# Tuning a nanobody against a hotdog fold thioesterase

The target is a hotdog fold thioesterase from Bacteroidota: METLGVQFIERGKDFLLACMPIHSGVYQPMGCLHGGATVALAESTGSMLSLLYINRDNQCAMGLEISANHIRSKKEGTLFAKAEMLYNGKRTHVIQINIHDENKLLISFCKMTNIIYLKYPTH

The starting nanobody, numbered sequentially along its chain: QVQLQESGGGLVQSGGSLRLSCAASRNISRLVYMGWYRQAPGNQRELVASILSGGSTYYVDSVKGRFTISRDIAENTVYLQMNSLNPEDTAVYYCKGVQIIRGQKVVYWGKGTQVTVSS

Predicted starting complex, target first:
């Protein structure tokens, strides 16, 4: 989240764009740091998109599932996440999150399912 | 700190063209995102087109094929070429820039330039 430098840049009708800087020269042999940071970027962006669609006065969004396919790695530059609402249901959001670099080269393809529920009991 | 200043607005007939410029006071290569937005009277400011630091572009559906965002890094300027203009394009057009400094977002806006499309 904030410790990874995730920043929300732009909001469209059905999407949210975020970015996260990549530290030059830092990586893990199995890509754990980079892969974990990529999933965190995707989850943060997808969760925020759900929050933009609900009535936050009385609803919450909770992540049910996230899947990620890591296509490419990068060691420097900026990662961007474009989260798009695929299904805006009453109880469920299905969100596609494409992680790409500054040249729109695909880094990871992600999909997230969020559950939407009431915050408080009815009075 | 980056200052943005738009220019190139004006009055144009329907079907005409305009080119907007957004001059930056500092090197635009430091900005991860630049975008053009517009606000018609009584409406909220809305995205028109954007360009990422690597040159990748995005356009809203209503302007695809008519508008082109581009940049000239040497001139520290971002452009919006607007073709086939119609009266619905009438608005104040604003330039936005986003910089990430020490993991924090800094947003810059220009003061806007009026575009008026007459029928």
């Amino acid at each position: 989240m904030e410790t990874l430098g995730v920043q929300f840049i732009e909001r469209g009708k059905d999407f949210l764009l975020a970015c996260m800087p990549i530290h030059s020269g830092v990586y893990q042999p199995m890509g754990c740091l980079h892969g974990g940071a990529t999933v965190a970027l995707a989850e943060s962006t997808g969760s925020m998109l759900s929050l933009l669609y609900i009535n936050r006065d009385n609803q919450c969004a909770m992540g049910l599932e996230i899947s990620a396919n890591h296509i490419r790695s990068k060691k420097e530059g900026t990662l961007f996440a474009k989260a798009e609402m695929l299904y805006n249901g009453k109880r469920t959001h299905v969100i596609q999150i494409n992680i790409h670099d500054e040249n729109k080269l695909l880094i990871s393809f992600c999909k997230m399912t969020n559950i939407i529920y009431l915050k408080y009991p009815t009075h | 700190q980056v200052q943005l200043q738009e220019s190139g607005g004006g009055l144009v007939q329907s079907g005409g063209s305009l080119r907007l410029s957004c001059a930056a006071s500092r090197n635009i290569s430091r900005l991860v995102y630049m975008g053009w937005y517009r606000q018609a009277p009584g409406n909220q400011r809305e995205l028109v087109a954007s360009i990422l630091s690597g040159g990748s572009t995005y356009y809203v559906d209503s302007v695809k094929g008519r508008f082109t965002i581009s940049r000239d890094i040497a001139e520290n300027t971002v452009y919006l070429q607007m073709n086939s203009l119609n009266p619905e394009d009438t608005a104040v057009y604003y330039c936005k820039g986003v910089q990430i400094i020490r993991g924090q977002k800094v947003v810059y806006w220009g003061k806007g330039t009026q575009v008026t499309v007459s029928s």

All structures and binding outcomes here are computed from models, not measured.

## L to V at position 52, G to L at position 55

Problem: In the binder's CDR2 loop, L52 rests on target F80 and G55 grazes target E102. What if one shrinks and the other grows?

Solution: The calculation strongly disfavors this variant and finds no reliable pose to explain why. The starting design stays.

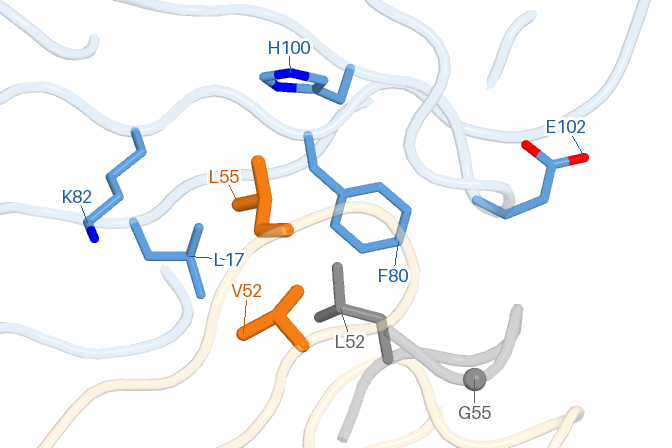
Mutations to V52 and L55 near target F80 and E102, with old side chains gray, new ones orange and target residues blue. Throughout, dashed lines are the polar contacts of just the one model drawn; only those that persist from model to model count as bonds in the text.

## G to N at position 54, S to Q at position 56

Problem: Binder G54 makes a backbone-to-backbone hydrogen bond with target E102, while S56 touches target K104. What do longer polar side chains do?

Solution: The predicted effect is positive, and both mutations carry forward. N54 meets target F80 and E102 and hydrogen-bonds to the D101 backbone, while Q56 spans target H100 and K104. The added reach may help, although the pose also shifts, trading contacts elsewhere.

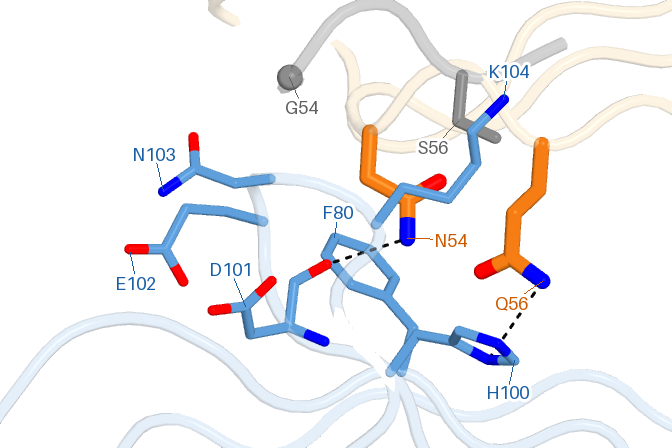
Mutations to N54 and Q56 beside target F80, H100, D101, E102 and K104.

## N to Y at position 54, I to F at position 100

Problem: Binder N54 contacts target F80, D101 and E102, and I100 in CDR3 touches target Q7. Do aromatic rings suit these sites?

Solution: The pair is predicted to be very damaging. No dependable pose emerges, so crowding is only a guess.

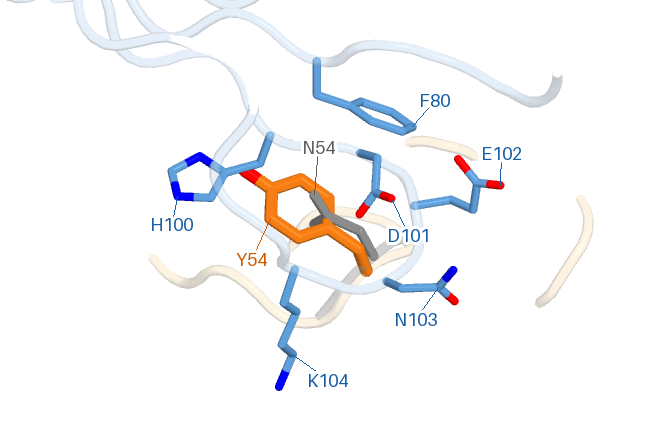
The mutation to Y54 near target F80, D101 and E102.

## S to K at position 53, V to I at position 98

Problem: Binder S53 in CDR2 only brushes target F80, as V98 in CDR3 does target I9. How do larger residues fare?

Solution: This variant is favored by the calculation and becomes the best design so far. K53 lies against target F80, and I98 against target I9 and E10. Extra hydrocarbon probably fills loose spots.

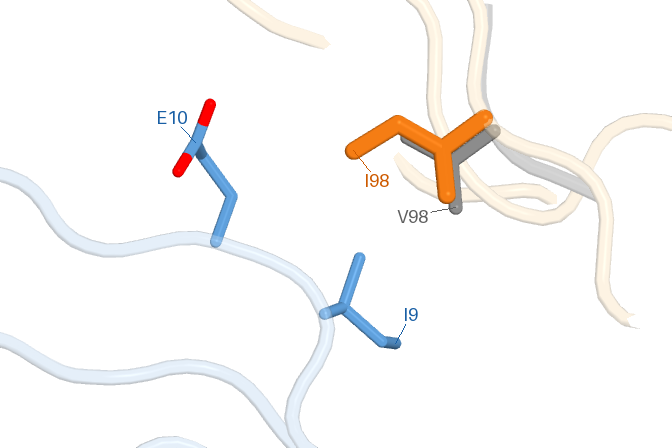
The mutation to I98 beside target I9 and E10.

## Y to L at position 33, Q to A at position 56

Problem: Binder Y33 in CDR1 covers target I9, E10 and L17. Q56 hydrogen-bonds to target H100 and touches K104. What does trimming both do?

Solution: The variant underperforms in silico. L33 misses target L17, and A56 keeps only a faint contact with target K104. New contacts elsewhere apparently fail to compensate.

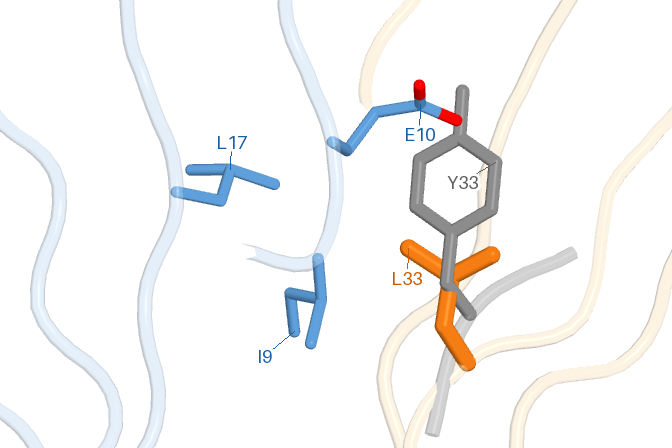
The mutation to L33 near target I9, E10 and L17.

## K to H at position 96, I to Y at position 98

Problem: In CDR3, K96 forms a salt bridge with target E10, and I98 contacts target I9 and E10. How do rings compare?

Solution: The predicted effect is strongly negative. The binder docks differently, with H96 on target E102 and Y98 on target L17 and F80. Losing the salt bridge may remove an anchor.

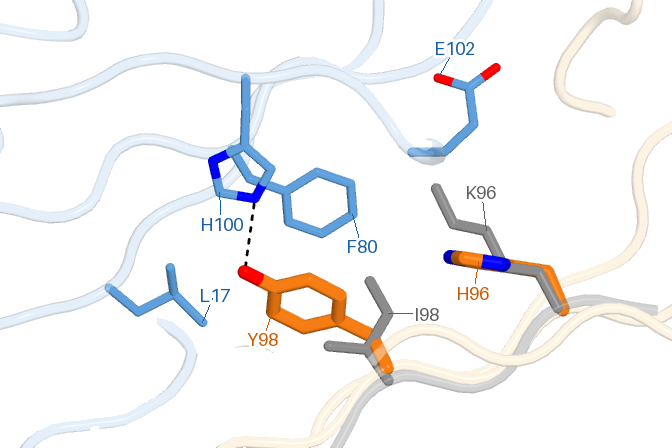
Mutations to H96 and Y98 near target L17, F80 and E102, with the old binder overlaid.

## V to M at position 32, N to E at position 54

Problem: Binder V32 in CDR1 touches target I9, and N54 contacts target F80, D101 and E102. What follows from added length and a negative charge?

Solution: The calculation disfavors the pair. In a different pose, M32 meets target L64 and I115, while E54 hydrogen-bonds to target Y87 and T92. The target's acidic D101 and E102 may repel glutamate.

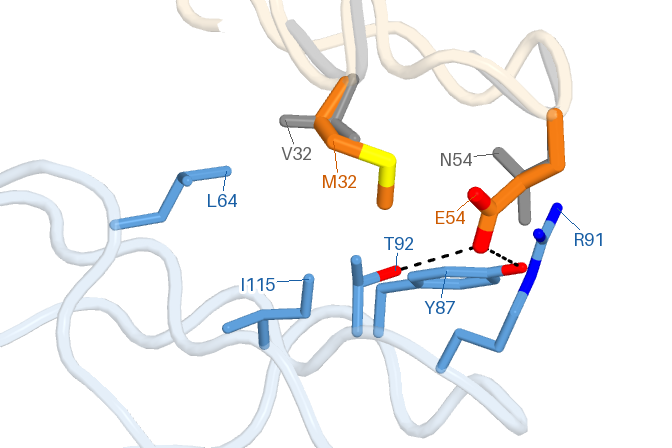
Mutations to M32 and E54 near target L64, Y87, T92 and I115, with the old binder overlaid.

## L to I at position 52, G to H at position 103

Problem: Binder L52 sits against target L17 and F80, and the backbone of G103 in CDR3 hydrogen-bonds to target Q7. Does reshaping them matter?

Solution: The predicted effect is negative. H103 keeps the backbone bond, but I52 loses target L17, perhaps because isoleucine branches closer to the backbone.

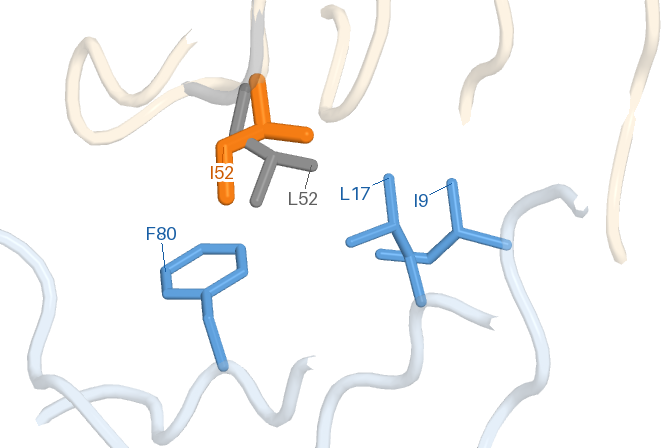
The mutation to I52 near target I9, L17 and F80.

## L to R at position 52, K to V at position 96

Problem: Binder L52 touches target L17 and F80, while K96 pairs with target E10. What if the positive charge changes places?

Solution: The variant underperforms badly in silico, with no trustworthy pose. Arginine probably suits the oily patch poorly, and valine cannot form a salt bridge.

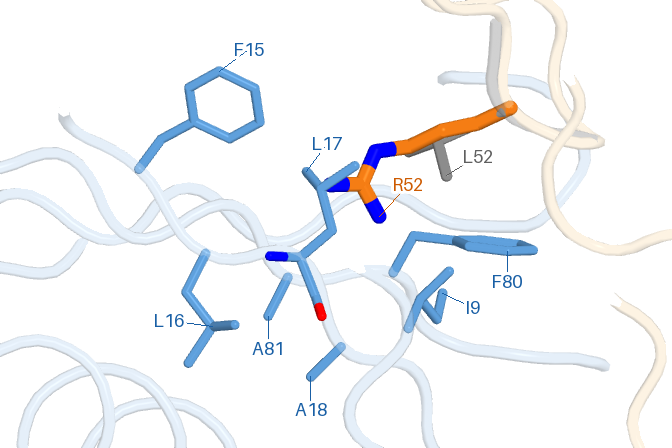
The mutation to R52, overlaid on the earlier pose near target I9, L17 and F80.

## V to L at position 32, K to G at position 96

Problem: Binder V32 contacts target I9, and K96 bridges to target E10. What happens with leucine and glycine?

Solution: The pair is strongly disfavored by the calculation, and its placement is uncertain. Glycine removes the charge and may loosen the base of CDR3.

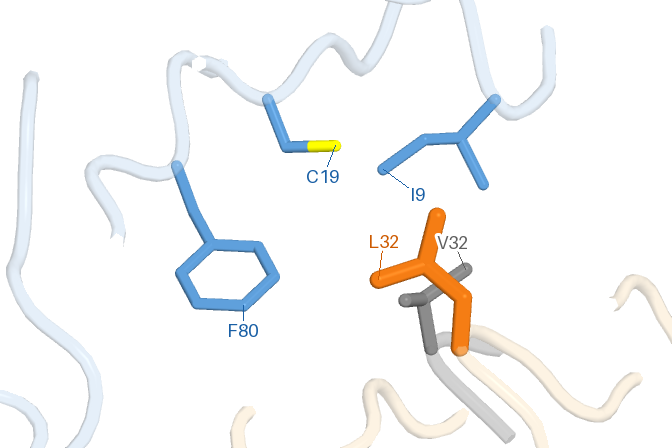
The mutation to L32 near target I9, C19 and F80.

## Y to D at position 33, Y to R at position 58

Problem: Binder Y33 lies across target I9, E10 and L17, and Y58 in CDR2 currently touches target F15. Can charges replace these rings?

Solution: The change is predicted to be highly damaging, and no convincing pose results. Aspartate near target E10 could add repulsion to the loss of aromatic surface.

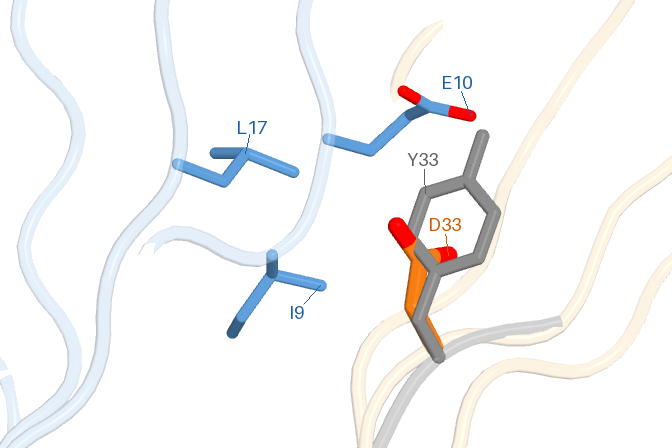
The mutation to D33, overlaid on the earlier pose near target I9, E10 and L17.

## L to D at position 52, K to R at position 96

Problem: Binder L52 meets target L17 and F80, and K96 pairs with target E10. How do an acid and a different base perform?

Solution: The predicted effect is sharply negative, leaving the pose unresolved. Arginine preserves the charge, so aspartate against hydrophobic residues seems the likelier cause, though neither is tested alone.

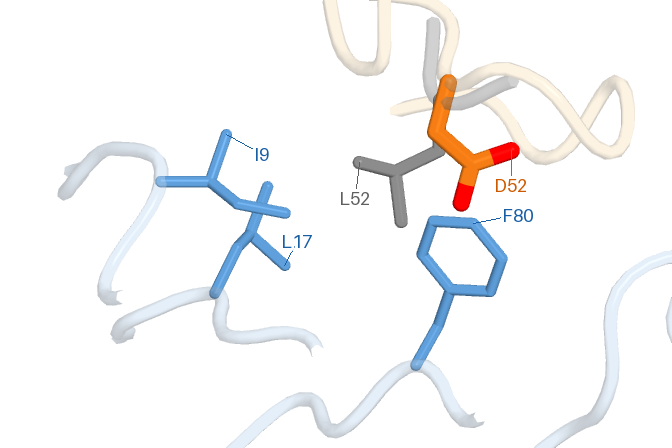
The mutation to D52, overlaid on the earlier pose near target I9, L17 and F80.

## V to M at position 32, N to V at position 54

Problem: Binder V32 touches target I9, while N54 hydrogen-bonds to the target's D101 backbone. What do two nonpolar replacements bring?

Solution: The calculation heavily disfavors the variant and cannot place it reliably. Valine's side chain cannot hydrogen-bond, which may contribute.

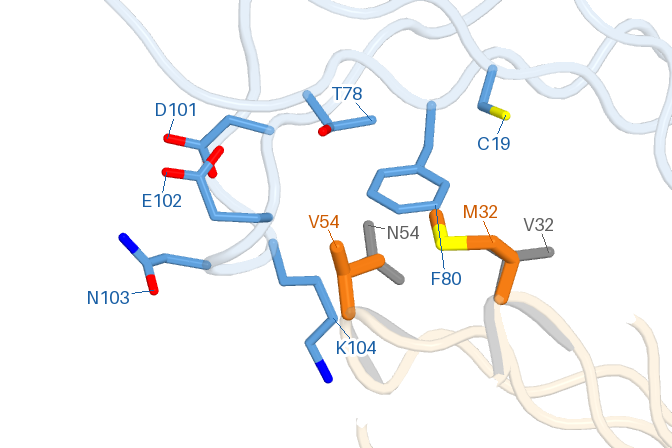
Mutations to M32 and V54, overlaid on the earlier pose near target C19, F80 and D101.

## Y to N at position 58, K to R at position 105

Problem: Binder Y58 rests on target F15, and K105 in CDR3 hydrogen-bonds to the target's I9 backbone. What changes with asparagine and arginine?

Solution: The pair is predicted to be advantageous and joins the best design so far. Both contacts persist, while N58 adds a hydrogen bond to target K82 and R105 a salt bridge to target E10. Either could explain the gain, as could binder L52 now reaching target I9.

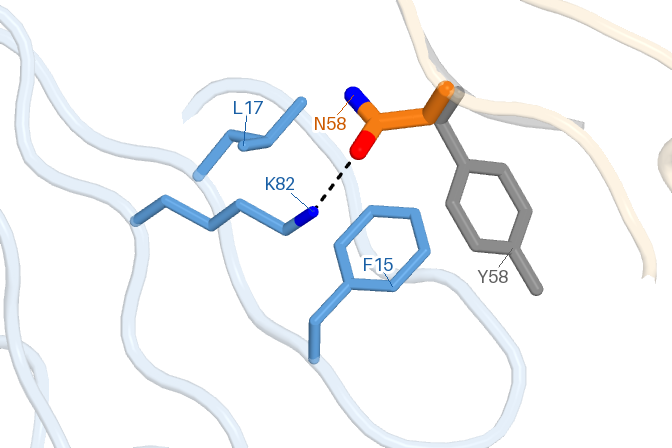
The mutation to N58 beside target F15, L17 and K82.

## L to K at position 52, N to G at position 58

Problem: Binder L52 now touches target I9 and L17, and N58 contacts target F15 and K82. How do lysine and glycine compare?

Solution: They fall far behind in silico, without a credible pose. A charge on the hydrophobic patch and a missing side chain at 58 are both plausible causes.

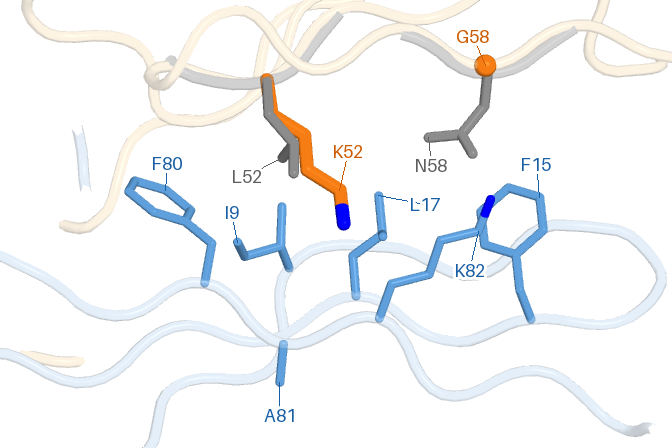
Mutations to K52 and G58, overlaid on the earlier pose near target I9, F15, L17 and K82.

## L to Y at position 52, N to V at position 54

Problem: Binder L52 contacts target I9 and L17, and N54 contacts target F80, D101 and E102. What about tyrosine with valine?

Solution: The calculation strongly disfavors them. Y52 actually adds target F80 and a hydrogen bond to the A18 backbone, so its contacts do not explain the drop. The cost may lie in V54 losing the bond to target D101, and Q56 leaving target H100 and K104.

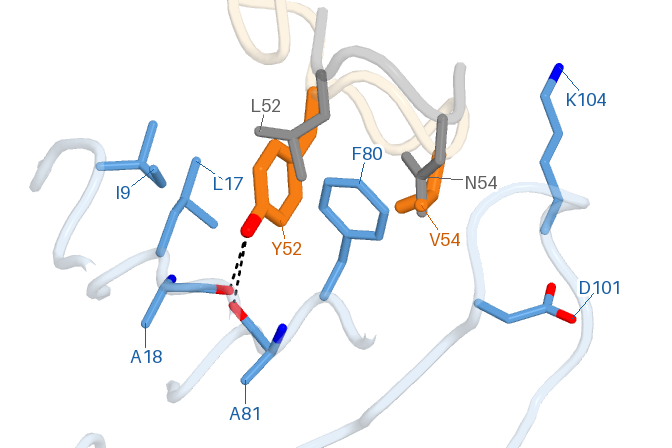
Mutations to Y52 and V54 near target L17, A18, F80 and D101.

## N to S at position 54, N to I at position 58

Problem: Binder N54 hydrogen-bonds to the target's D101 backbone, and N58 to target K82. What happens without these amides?

Solution: The predicted effect is negative. S54 touches target F80 and H100, and I58 touches target F15 and K82, but both hydrogen bonds disappear, which may outweigh contacts gained nearby.

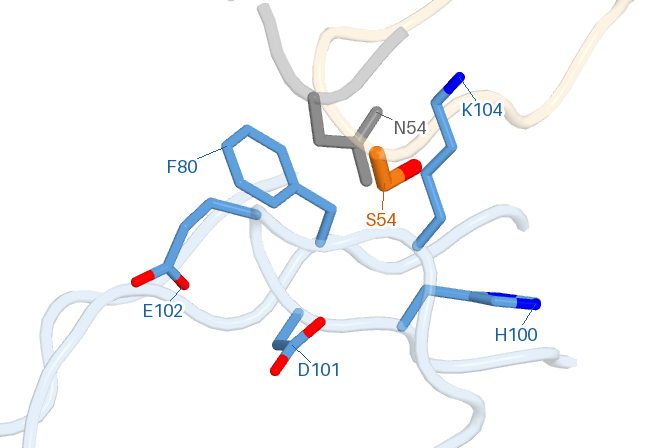
The mutation to S54 near target F80, H100 and D101.

## What this target wants from a binder

The best design overall, which far outperforms the start in silico and has a confidently modelled interface: QVQLQESGGGLVQSGGSLRLSCAASRNISRLVYMGWYRQAPGNQRELVASILKNGQTNYVDSVKGRFTISRDIAENTVYLQMNSLNPEDTAVYYCKGIQIIRGQRVVYWGKGTQVTVSS

It carries the new residues K53, N54, Q56, N58, I98 and R105. They arrive in pairs, so none earns individual credit.

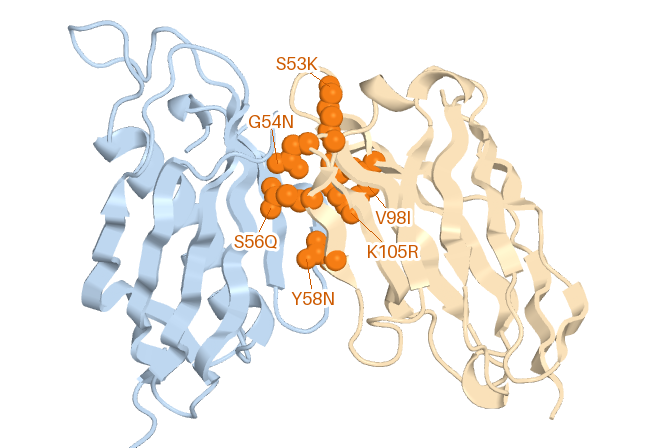
The final complex, with the target pale blue, the binder pale orange and mutated side chains as orange spheres.

The predictions favor hydrophobic cover for the target's strand residues I9, L17 and F80, supplied by binder V32, Y33, L52 and I98 and the long side chain of K53. They also favor positive charge at binder positions 96 and 105 around target E10, which additionally hydrogen-bonds to the binder's framework Y37.

In CDR2, the calculation prefers amides: N54 for the target's D101 backbone, Q56 for target H100 and K104, and N58 for target K82.

The predictions argue against replacing binder L52, especially with a charge, and against giving up Y33, N54 or K96 or enlarging V32. Every variant that does so underperforms in silico, though always alongside a second mutation.